# Minibinder design against OGFOD1

The target was prolyl 3-hydroxylase OGFOD1 from Caerostris extrusa, possibly a single domain of it.

Target sequence: MDEMPTIVKECQALFCSEPFLLILSNITGLRLHPACSEERIEMAEVNTSIRKWSPGSYTLLHDQSFFEFPTLNVGLCFNCSGWDIEHGGFTSYVAKDEYEELLRVDPKQNTLALVYITEETSNFVKYLNCRATECPNPGFQDIFLVYCEKE

Starting binder: MEEEKPFLLKFLFAIIKALQRSRERGRRDIIVVQIEFPSLKEIKKLFAQMTLDDLEEWLEEQKENLPDDEDNAEIRRLIRNAIESLRRARRRR

A model of the two together, with the target as the first chain:
């Protein structure tokens, strides 16, 4: 992973910045910035990573249960221009109690996806199958951020 | 600088419209917004130069340019709230 372009890390840092948090907090109504609440709160804690999804990659429903809900999950996909729906690799959001799929988010080049979820929702990344190996750059990458709302 | 206004405005309107659509559907447990950018360089350009002062100035301009009608009432309210929050953030500094 020493090939990660500087621009990706710079974008990651910007999504953790105070102006961005303030905009998110005001627009979403979430308690992400102390200036957006009459109560004394701290700035939201942001957990972030840069992820690479290769053929064979997937996650389980339980992989994100350690975050305090509700959360705002933010993903920015890059290096996925060759991705196709037949490859898998989309993120599925599932209602825990009903085992019903609420939403699918596909990897899409340079697209920021914001998903607000509660403790009653789980998610997973669908297995990325071998058809993805037919592309010159198989799979995809993203910047992933979890913003935890402060109460 | 004129190029940056369309992207930031598109970003804010996309989020606002997605939130409004989610409220109209009555969904309480999931909200989805997707915003496509031309490139990572454009994302950096938009956000790397943004300070609290620049953001406030931009929001004031958008408020002045929005029609004062029923269709824009929610957006105007959100912009006013954001401006107040920015001013509070600066006072705490």
């Amino acid at each position: 992973m020493d090939e990660m372009p500087t621009i990706v890390k710079e974008c990651q840092a910007l999504f953790c910045s105070e102006p961005f948090l303030l905009i998110l907090s005001n627009i979403t109504g979430l308690r992400l910035h102390p200036a957006c609440s009459e109560e004394r709160i701290e700035m939201a804690e942001v957990n972030t990573s840069i992820r690479k999804w290769s053929p064979g990659s997937y996650t389980l429903l339980h992989d994100q249960s350690f975050f305090e809900f509700p959360t705002l999950n933010v993903g920015l996909c890059f290096n996925c221009s060759g991705w196709d729906i037949e490859h898998g690799g989309f993120t599925s959001y599932v209602a825990k109690d009903e085992y019903e799929e609420l939403l699918r988010v596909d990897p899409k080049q340079n697209t920021l996806a914001l998903v607000y979820i509660t403790e009653e929702t789980s998610n997973f990344v669908k297995y990325l199958n071998c058809r993805a190996t037919e592309c010159p750059n198989p799979g995809f990458q993203d910047i992933f951020l979890v913003y935890c709302e402060k109460e | 600088m004129e190029e940056e206004k369309p992207f930031l405005l598109k970003f804010l309107f996309a989020i606002i419209k997605a939130l409004q659509r989610s409220r109209e559907r009555g969904r309480r447990d999931i909200i989805v917004v997707q915003i496509e950018f031309p490139s990572l360089k454009e994302i950096k350009k938009l956000f790397a130069q943004m300070t609290l002062d620049d953001l406030e100035e931009w929001l004031e301009e958008q408020k002045e340019n929005l029609p004062d009608d029923e269709d824009n009432a929610e957006i105007r309210r959100l912009i006013r709230n954001a401006i107040e929050s920015l001013r509070r953030a600066r006072r705490r500094r």

All structures and binding effects described here come from computation, not experiment.

## 1. Positions 34 and 35

Replacing binder glutamine 34 with valine and isoleucine 35 with methionine was predicted to weaken binding. In the binder's strand, Gln34 had packed against target Ala113, and Ile35 had made a backbone hydrogen bond with target Leu112. The variant could not be placed reliably on the target, so the cause remained unclear.

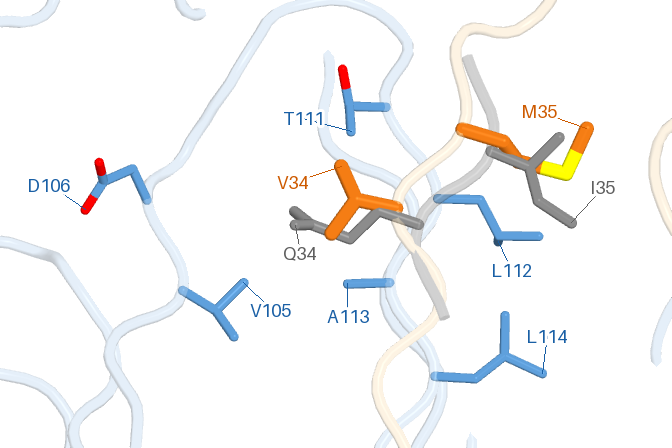
Binder positions 34 and 35 near target Leu112 and Ala113, with old side chains gray, new ones orange and target residues blue. Throughout, dashed lines are the polar contacts of just the one model drawn; some don't hold up in repeat predictions, and the text doesn't count them.

## 2. Positions 50 and 82

Changing binder methionine 50 to tryptophan and alanine 82 to glutamine left predicted binding about the same. In a loop, Trp50 lost methionine's packing against target Ile23 and only grazed Pro19. On the fourth helix, Gln82 reached target Ile23 and added a hydrogen bond to Asn26. Loss and gain may have canceled.

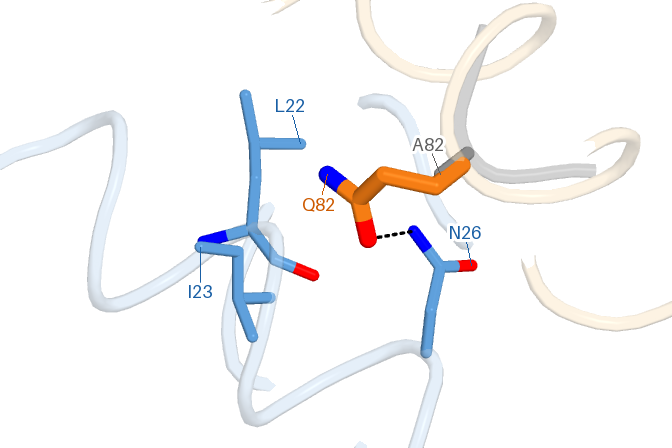
Alanine 82 to glutamine, beside target Ile23 and Asn26.

## 3. Positions 27 and 33

Binder arginine 27 to glutamine, with valine 33 to alanine, made little difference to predicted binding. Neither loop residue at 27 touched the target steadily. Ala33 lost side-chain packing against target Leu114 but kept their backbone hydrogen bond, suggesting that strand pairing mattered more here than bulk.

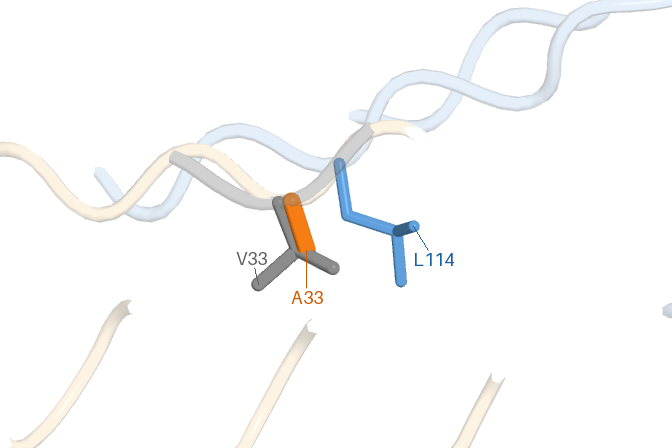
Valine 33 to alanine, beside target Leu114.

## 4. Positions 32 and 86

Binder valine 32 to leucine and leucine 86 to valine were together predicted to strengthen binding. The longer Leu32 kept the strand's contact with target Leu103 and also reached Val105. On the fourth helix, Val86 still packed against target Leu22, now joined by binder Ser85. Fuller hydrophobic contact plausibly helped, though neither replacement was tested alone. This became the best design so far.

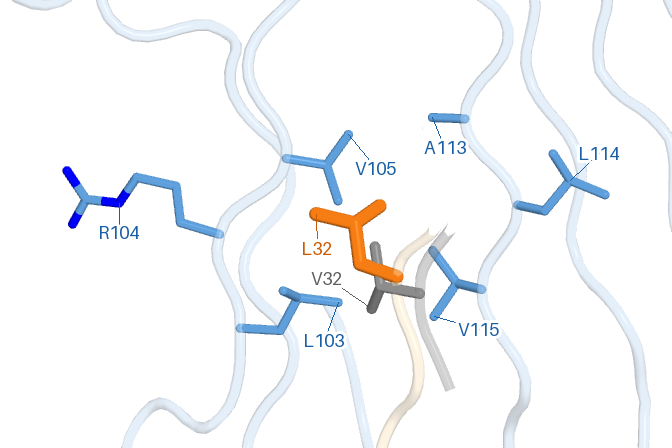
Valine 32 to leucine, near target Leu103 and Val105.

## 5. Positions 28 and 35

Predicted binding held about level with binder arginine 28 changed to aspartate and isoleucine 35 to valine. Loop position 28 only brushed the target with either charge. Val35 preserved the backbone hydrogen bond to target Leu112, as might be expected of another beta-branched residue suited to strands.

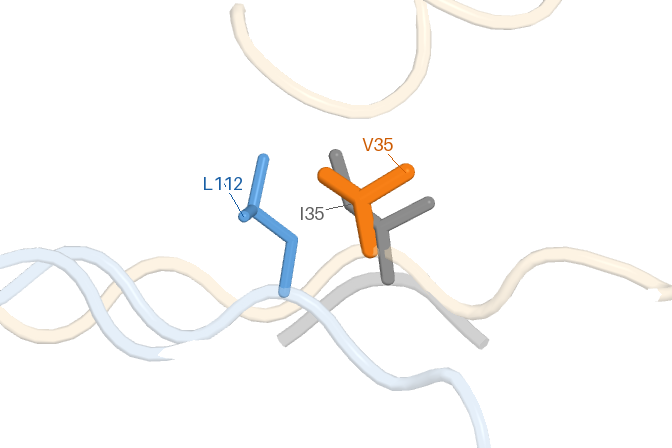
Isoleucine 35 to valine, beside target Leu112.

## 6. Positions 29 and 85

The variant with binder aspartate 29 changed to tryptophan and serine 85 to valine was predicted to bind more weakly. Trp29 merely skimmed the target around Tyr116. Val85 added packing against target Ala35 and Cys36 but, lacking a hydroxyl, lost serine's hydrogen bond to Asn26. Binder Ala82 also lost touch with that asparagine, so poorer engagement there may have contributed.

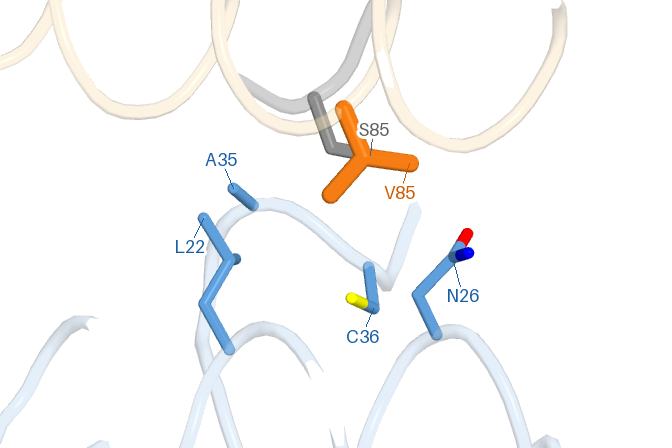
Serine 85 to valine, among target Leu22, Asn26, Ala35 and Cys36.

## 7. Positions 44 and 47

Replacing binder lysine 44 with arginine and phenylalanine 47 with alanine was predicted to strengthen binding. Both sat on the second helix. Arg44 kept the salt bridge with target Glu10, while Ala47 retained target Leu14 but lost Phe20. Binder Leu40 also left target Leu76. These thinner contacts did not explain the gain. Both replacements were carried forward.

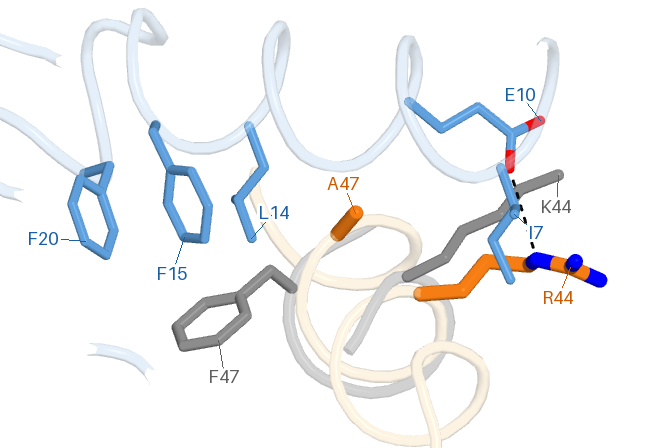
Lysine 44 to arginine and phenylalanine 47 to alanine, near target Glu10, Leu14 and Phe20.

## 8. Positions 34 and 85

Binder glutamine 34 to asparagine, with serine 85 to glutamine, was predicted to weaken binding greatly. Asn34 no longer packed against target Ala113, and Gln85 touched target Asn26 without serine's hydrogen bond. Binder Ile31 and Val33 also lost their backbone bonds to target Tyr116 and Leu114. Asparagine generally favors strands less than glutamine and may have loosened the pairing, though either replacement could have been responsible.

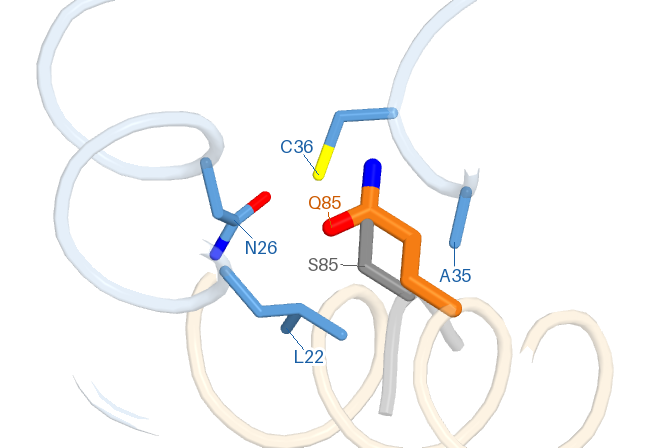
Serine 85 to glutamine, near target Leu22, Asn26, Ala35 and Cys36.

## 9. Positions 40 and 86

Little changed in predicted binding when binder leucine 40 became phenylalanine and valine 86 became asparagine. On the second helix, Phe40 kept target Ile7 but lost Cys11, and polar Asn86 scarcely touched target Leu22. New packing by binder Phe11 and Phe37 may have compensated.

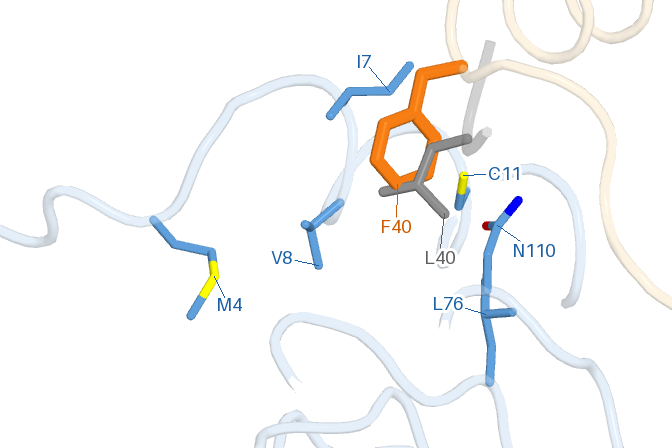
Leucine 40 to phenylalanine, near target Ile7 and Cys11.

## 10. Positions 33 and 85

Binder valine 33 to alanine and serine 85 to aspartate left predicted binding essentially unchanged. Ala33 again kept only its backbone bond with target Leu114. Unlike valine and glutamine, Asp85 preserved the hydrogen bond to target Asn26 while still packing against Leu22, which suggested that a short polar side chain suited this site.

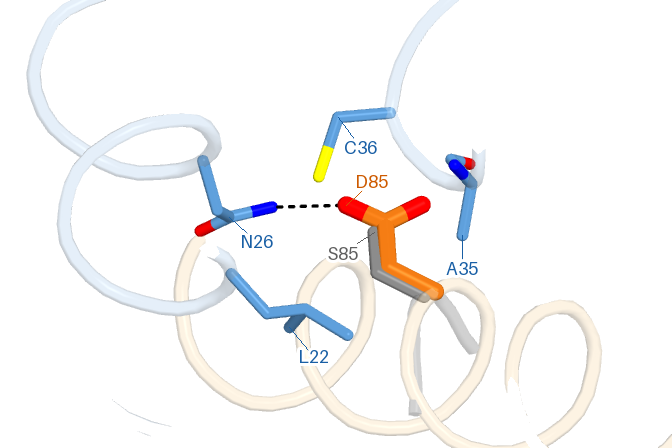
Serine 85 to aspartate, beside target Leu22, Asn26 and Cys36.

## 11. Positions 11 and 39

Weaker binding was predicted for binder phenylalanine 11 to tyrosine with serine 39 to threonine. From the first helix, Phe11 had packed against target Ile23, Leu24 and Ile27, whereas Tyr11 made no lasting contact. Thr39 lost only a marginal loop contact with target Asn110. The likelier cause was a hydroxyl ill suited to that hydrophobic patch.

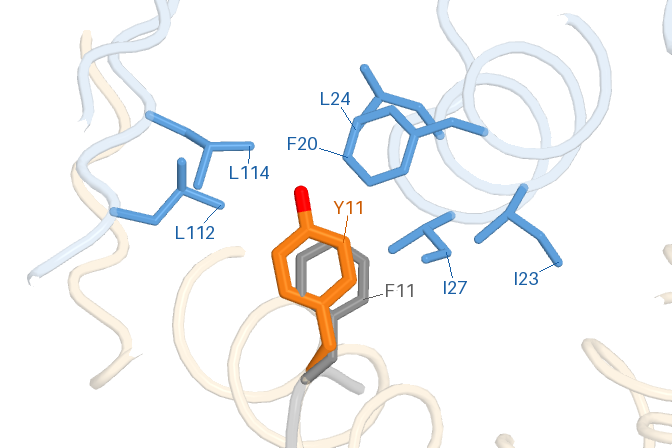
Phenylalanine 11 to tyrosine, near target Ile23, Leu24 and Ile27.

## 12. Positions 33 and 82

Combining binder valine 33 to alanine with alanine 82 to leucine was predicted to strengthen binding. Ala33 retained its backbone bond, and binder Ile15 now packed against target Leu114. Leu82 extended from target Asn26 to the hydrophobic Ile23. Since Ala33 had appeared in two neutral variants, leucine seemed the likelier contributor, though it was not isolated. Both joined the best design so far.

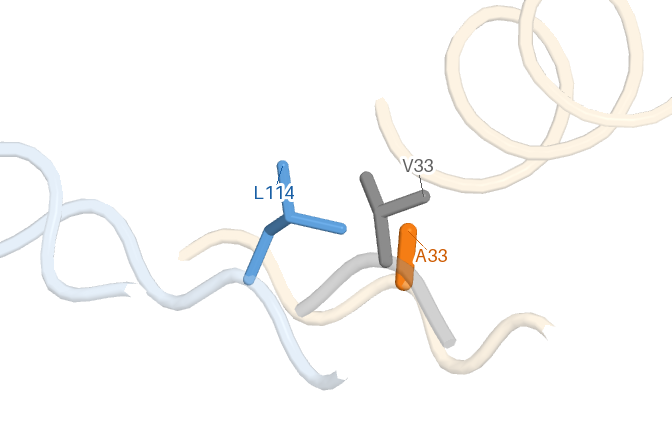
Valine 33 to alanine, next to target Leu114.

## 13. Positions 30 and 82

Changing binder isoleucine 30 to aspartate and leucine 82 back to alanine was predicted to weaken binding. In the loop before the strand, Ile30 had packed against target Tyr93, Leu102 and Leu103, a nonpolar surface that charged Asp30 hardly touched. Ala82 made a backbone hydrogen bond to target Asn26 but lost Ile23. Either loss of hydrophobic packing could have explained the decline.

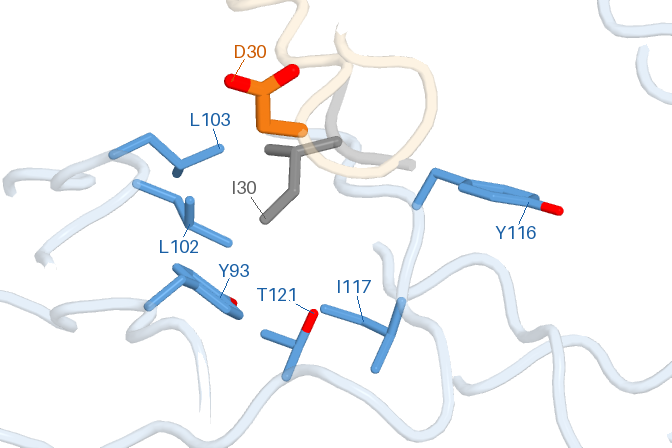
Isoleucine 30 to aspartate, near target Tyr93, Leu102 and Leu103.

## 14. Positions 44 and 82

With binder arginine 44 changed to histidine and leucine 82 to asparagine, binding was predicted to weaken. His44, usually uncharged, exchanged the salt bridge with target Glu10 for a hydrogen bond. Asn82 hydrogen-bonded to target Asn26 but did not reach Ile23. The new bonds apparently failed to make up for the lost charge pairing and packing.

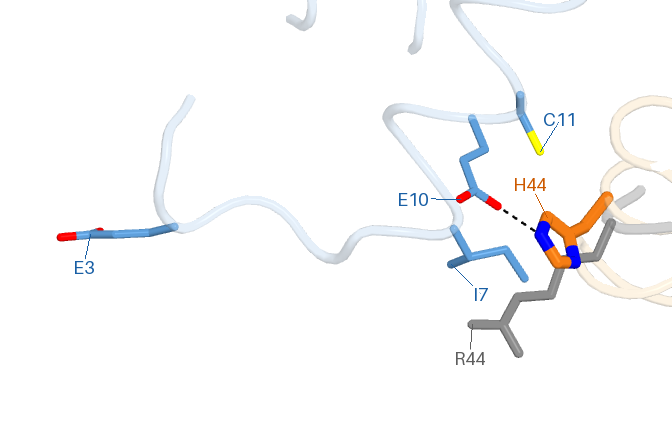
Arginine 44 to histidine, near target Ile7 and Glu10.

## 15. Positions 28 and 30

Binder arginine 28 to phenylalanine and isoleucine 30 to tyrosine had little net effect on predicted binding. Tyr30 kept target Leu103 and gained Tyr116 but gave up Tyr93 and Leu102, while Phe28 picked up target Leu102 and Thr121. The two rings seemed to share the surface isoleucine had covered.

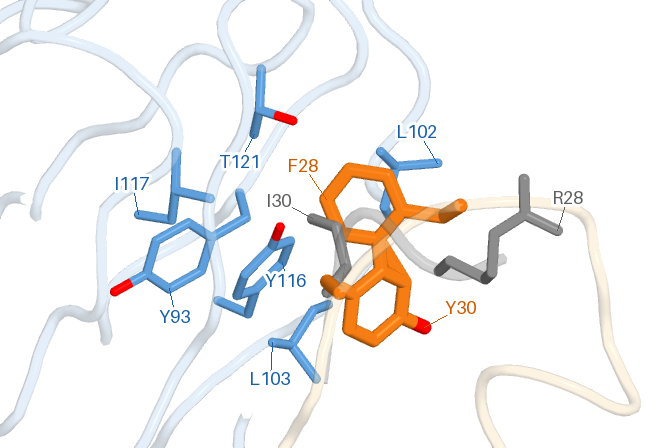
Isoleucine 30 to tyrosine and arginine 28 to phenylalanine, near target Leu102, Leu103, Tyr116 and Thr121.

## 16. Positions 8 and 50

Replacing binder leucine 8 with valine and methionine 50 with glycine was predicted to weaken binding sharply. On the first helix, the shorter Val8 lost target Ile23. Met50 had covered target Leu14, Pro19 and Phe20, but glycine only brushed Pro19. Both replacements removed hydrophobic contact, and glycine may also have made the loop more flexible.

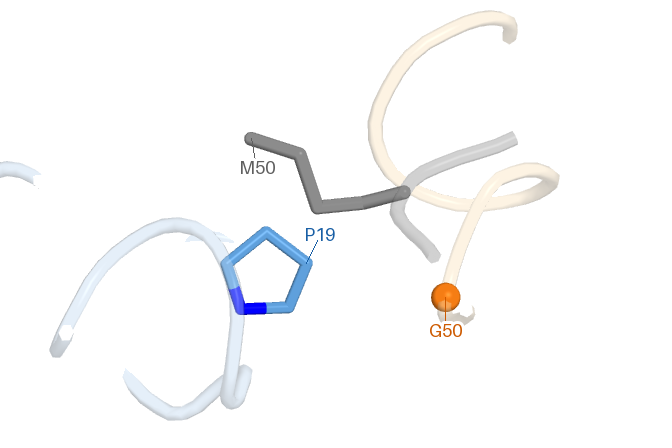
Methionine 50 to glycine beside target Pro19, with the old binder overlaid on the new pose.

## 17. Positions 36 and 78

Binder glutamate 36 to phenylalanine, with leucine 78 to methionine, was predicted to bind about as well as the best design so far. At the strand's end, Phe36 packed against target Asn110, but neighboring binder Phe37 lost target Phe15 and Leu112, perhaps offsetting this. On the fourth helix, Met78 preserved leucine's contact with target Ile27.

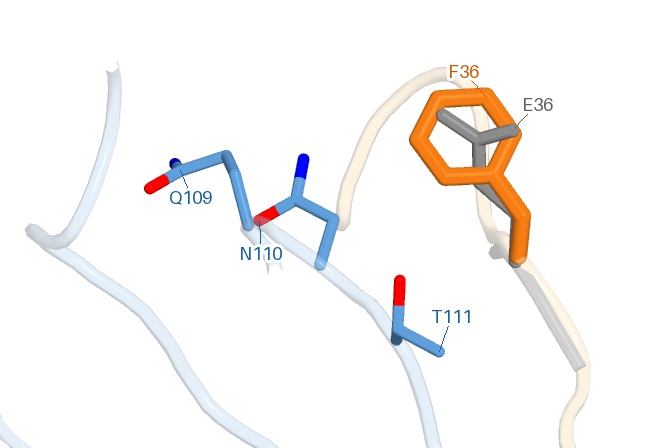
Glutamate 36 to phenylalanine, near target Asn110 and Thr111.

## 18. Positions 31 and 52

Stronger binding was predicted when binder isoleucine 31 became phenylalanine and leucine 52 became tryptophan. Phe31 kept both backbone bonding and packing with target Tyr116. On the third helix, the broad Trp52 ring retained target Glu18 and Pro19 and added Leu22. Either aromatic residue may have improved the fit, and both were kept.

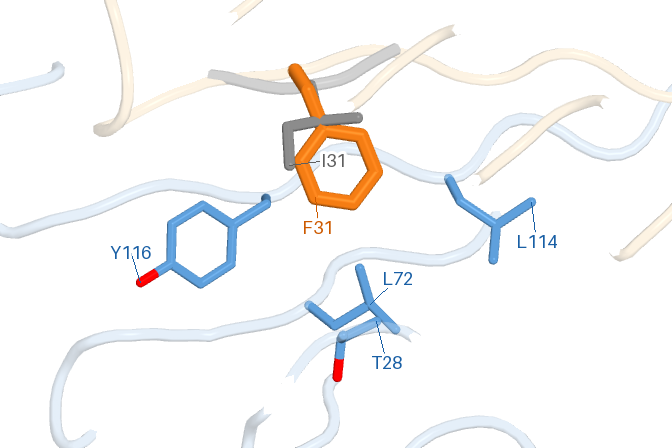
Isoleucine 31 to phenylalanine, near target Leu114 and Tyr116.

## The final design

That last variant was the best overall. It combined the replacements from variants 4, 7, 12 and 18 and was predicted to bind far more strongly than the starting design, with a confidently modelled interface.

Final binder: MEEEKPFLLKFLFAIIKALQRSRERGRRDIFLAQIEFPSLKEIRKLAAQMTWDDLEEWLEEQKENLPDDEDNAEIRRLIRNLIESVRRARRRR

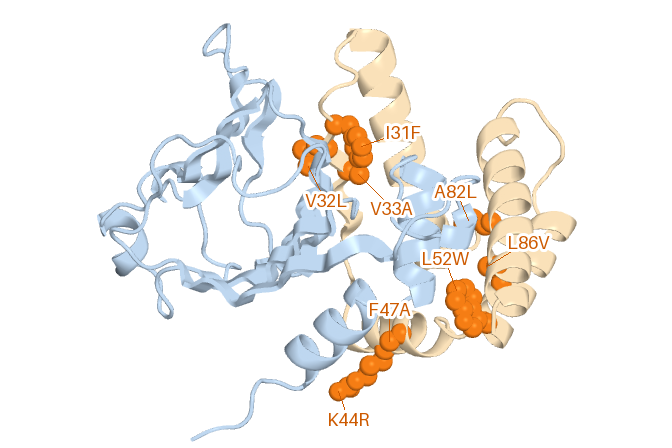
The final complex, with the target pale blue, the binder pale orange and side chains that differ from the start as orange spheres.

## What the target wants

Because replacements came in pairs, preferences at single positions remain inferences. The predictions favored a binder strand whose backbone paired through positions 31, 33, 35 and 37 with target Tyr116, Leu114, Leu112 and Asn110. Small side chains sufficed at 33 and 35, while both variants that replaced binder Gln34 fared worse. Alongside, binder Ile30 and Leu32 provided hydrophobic cover around target Leu103.

The target's helical face, from Leu14 to Ile27, favored sizeable hydrophobic side chains: binder Leu8, Phe11, Met50, Trp52 and Leu82. Two polar contacts also seemed worth keeping: a positive charge at binder 44 facing target Glu10, and a short hydrogen-bonding residue at binder 85 facing target Asn26.

The predictions argued against adding a hydroxyl at binder 11, placing a charge at 30, shortening 8, 50 or 82, and losing either polar contact or the strand pairing.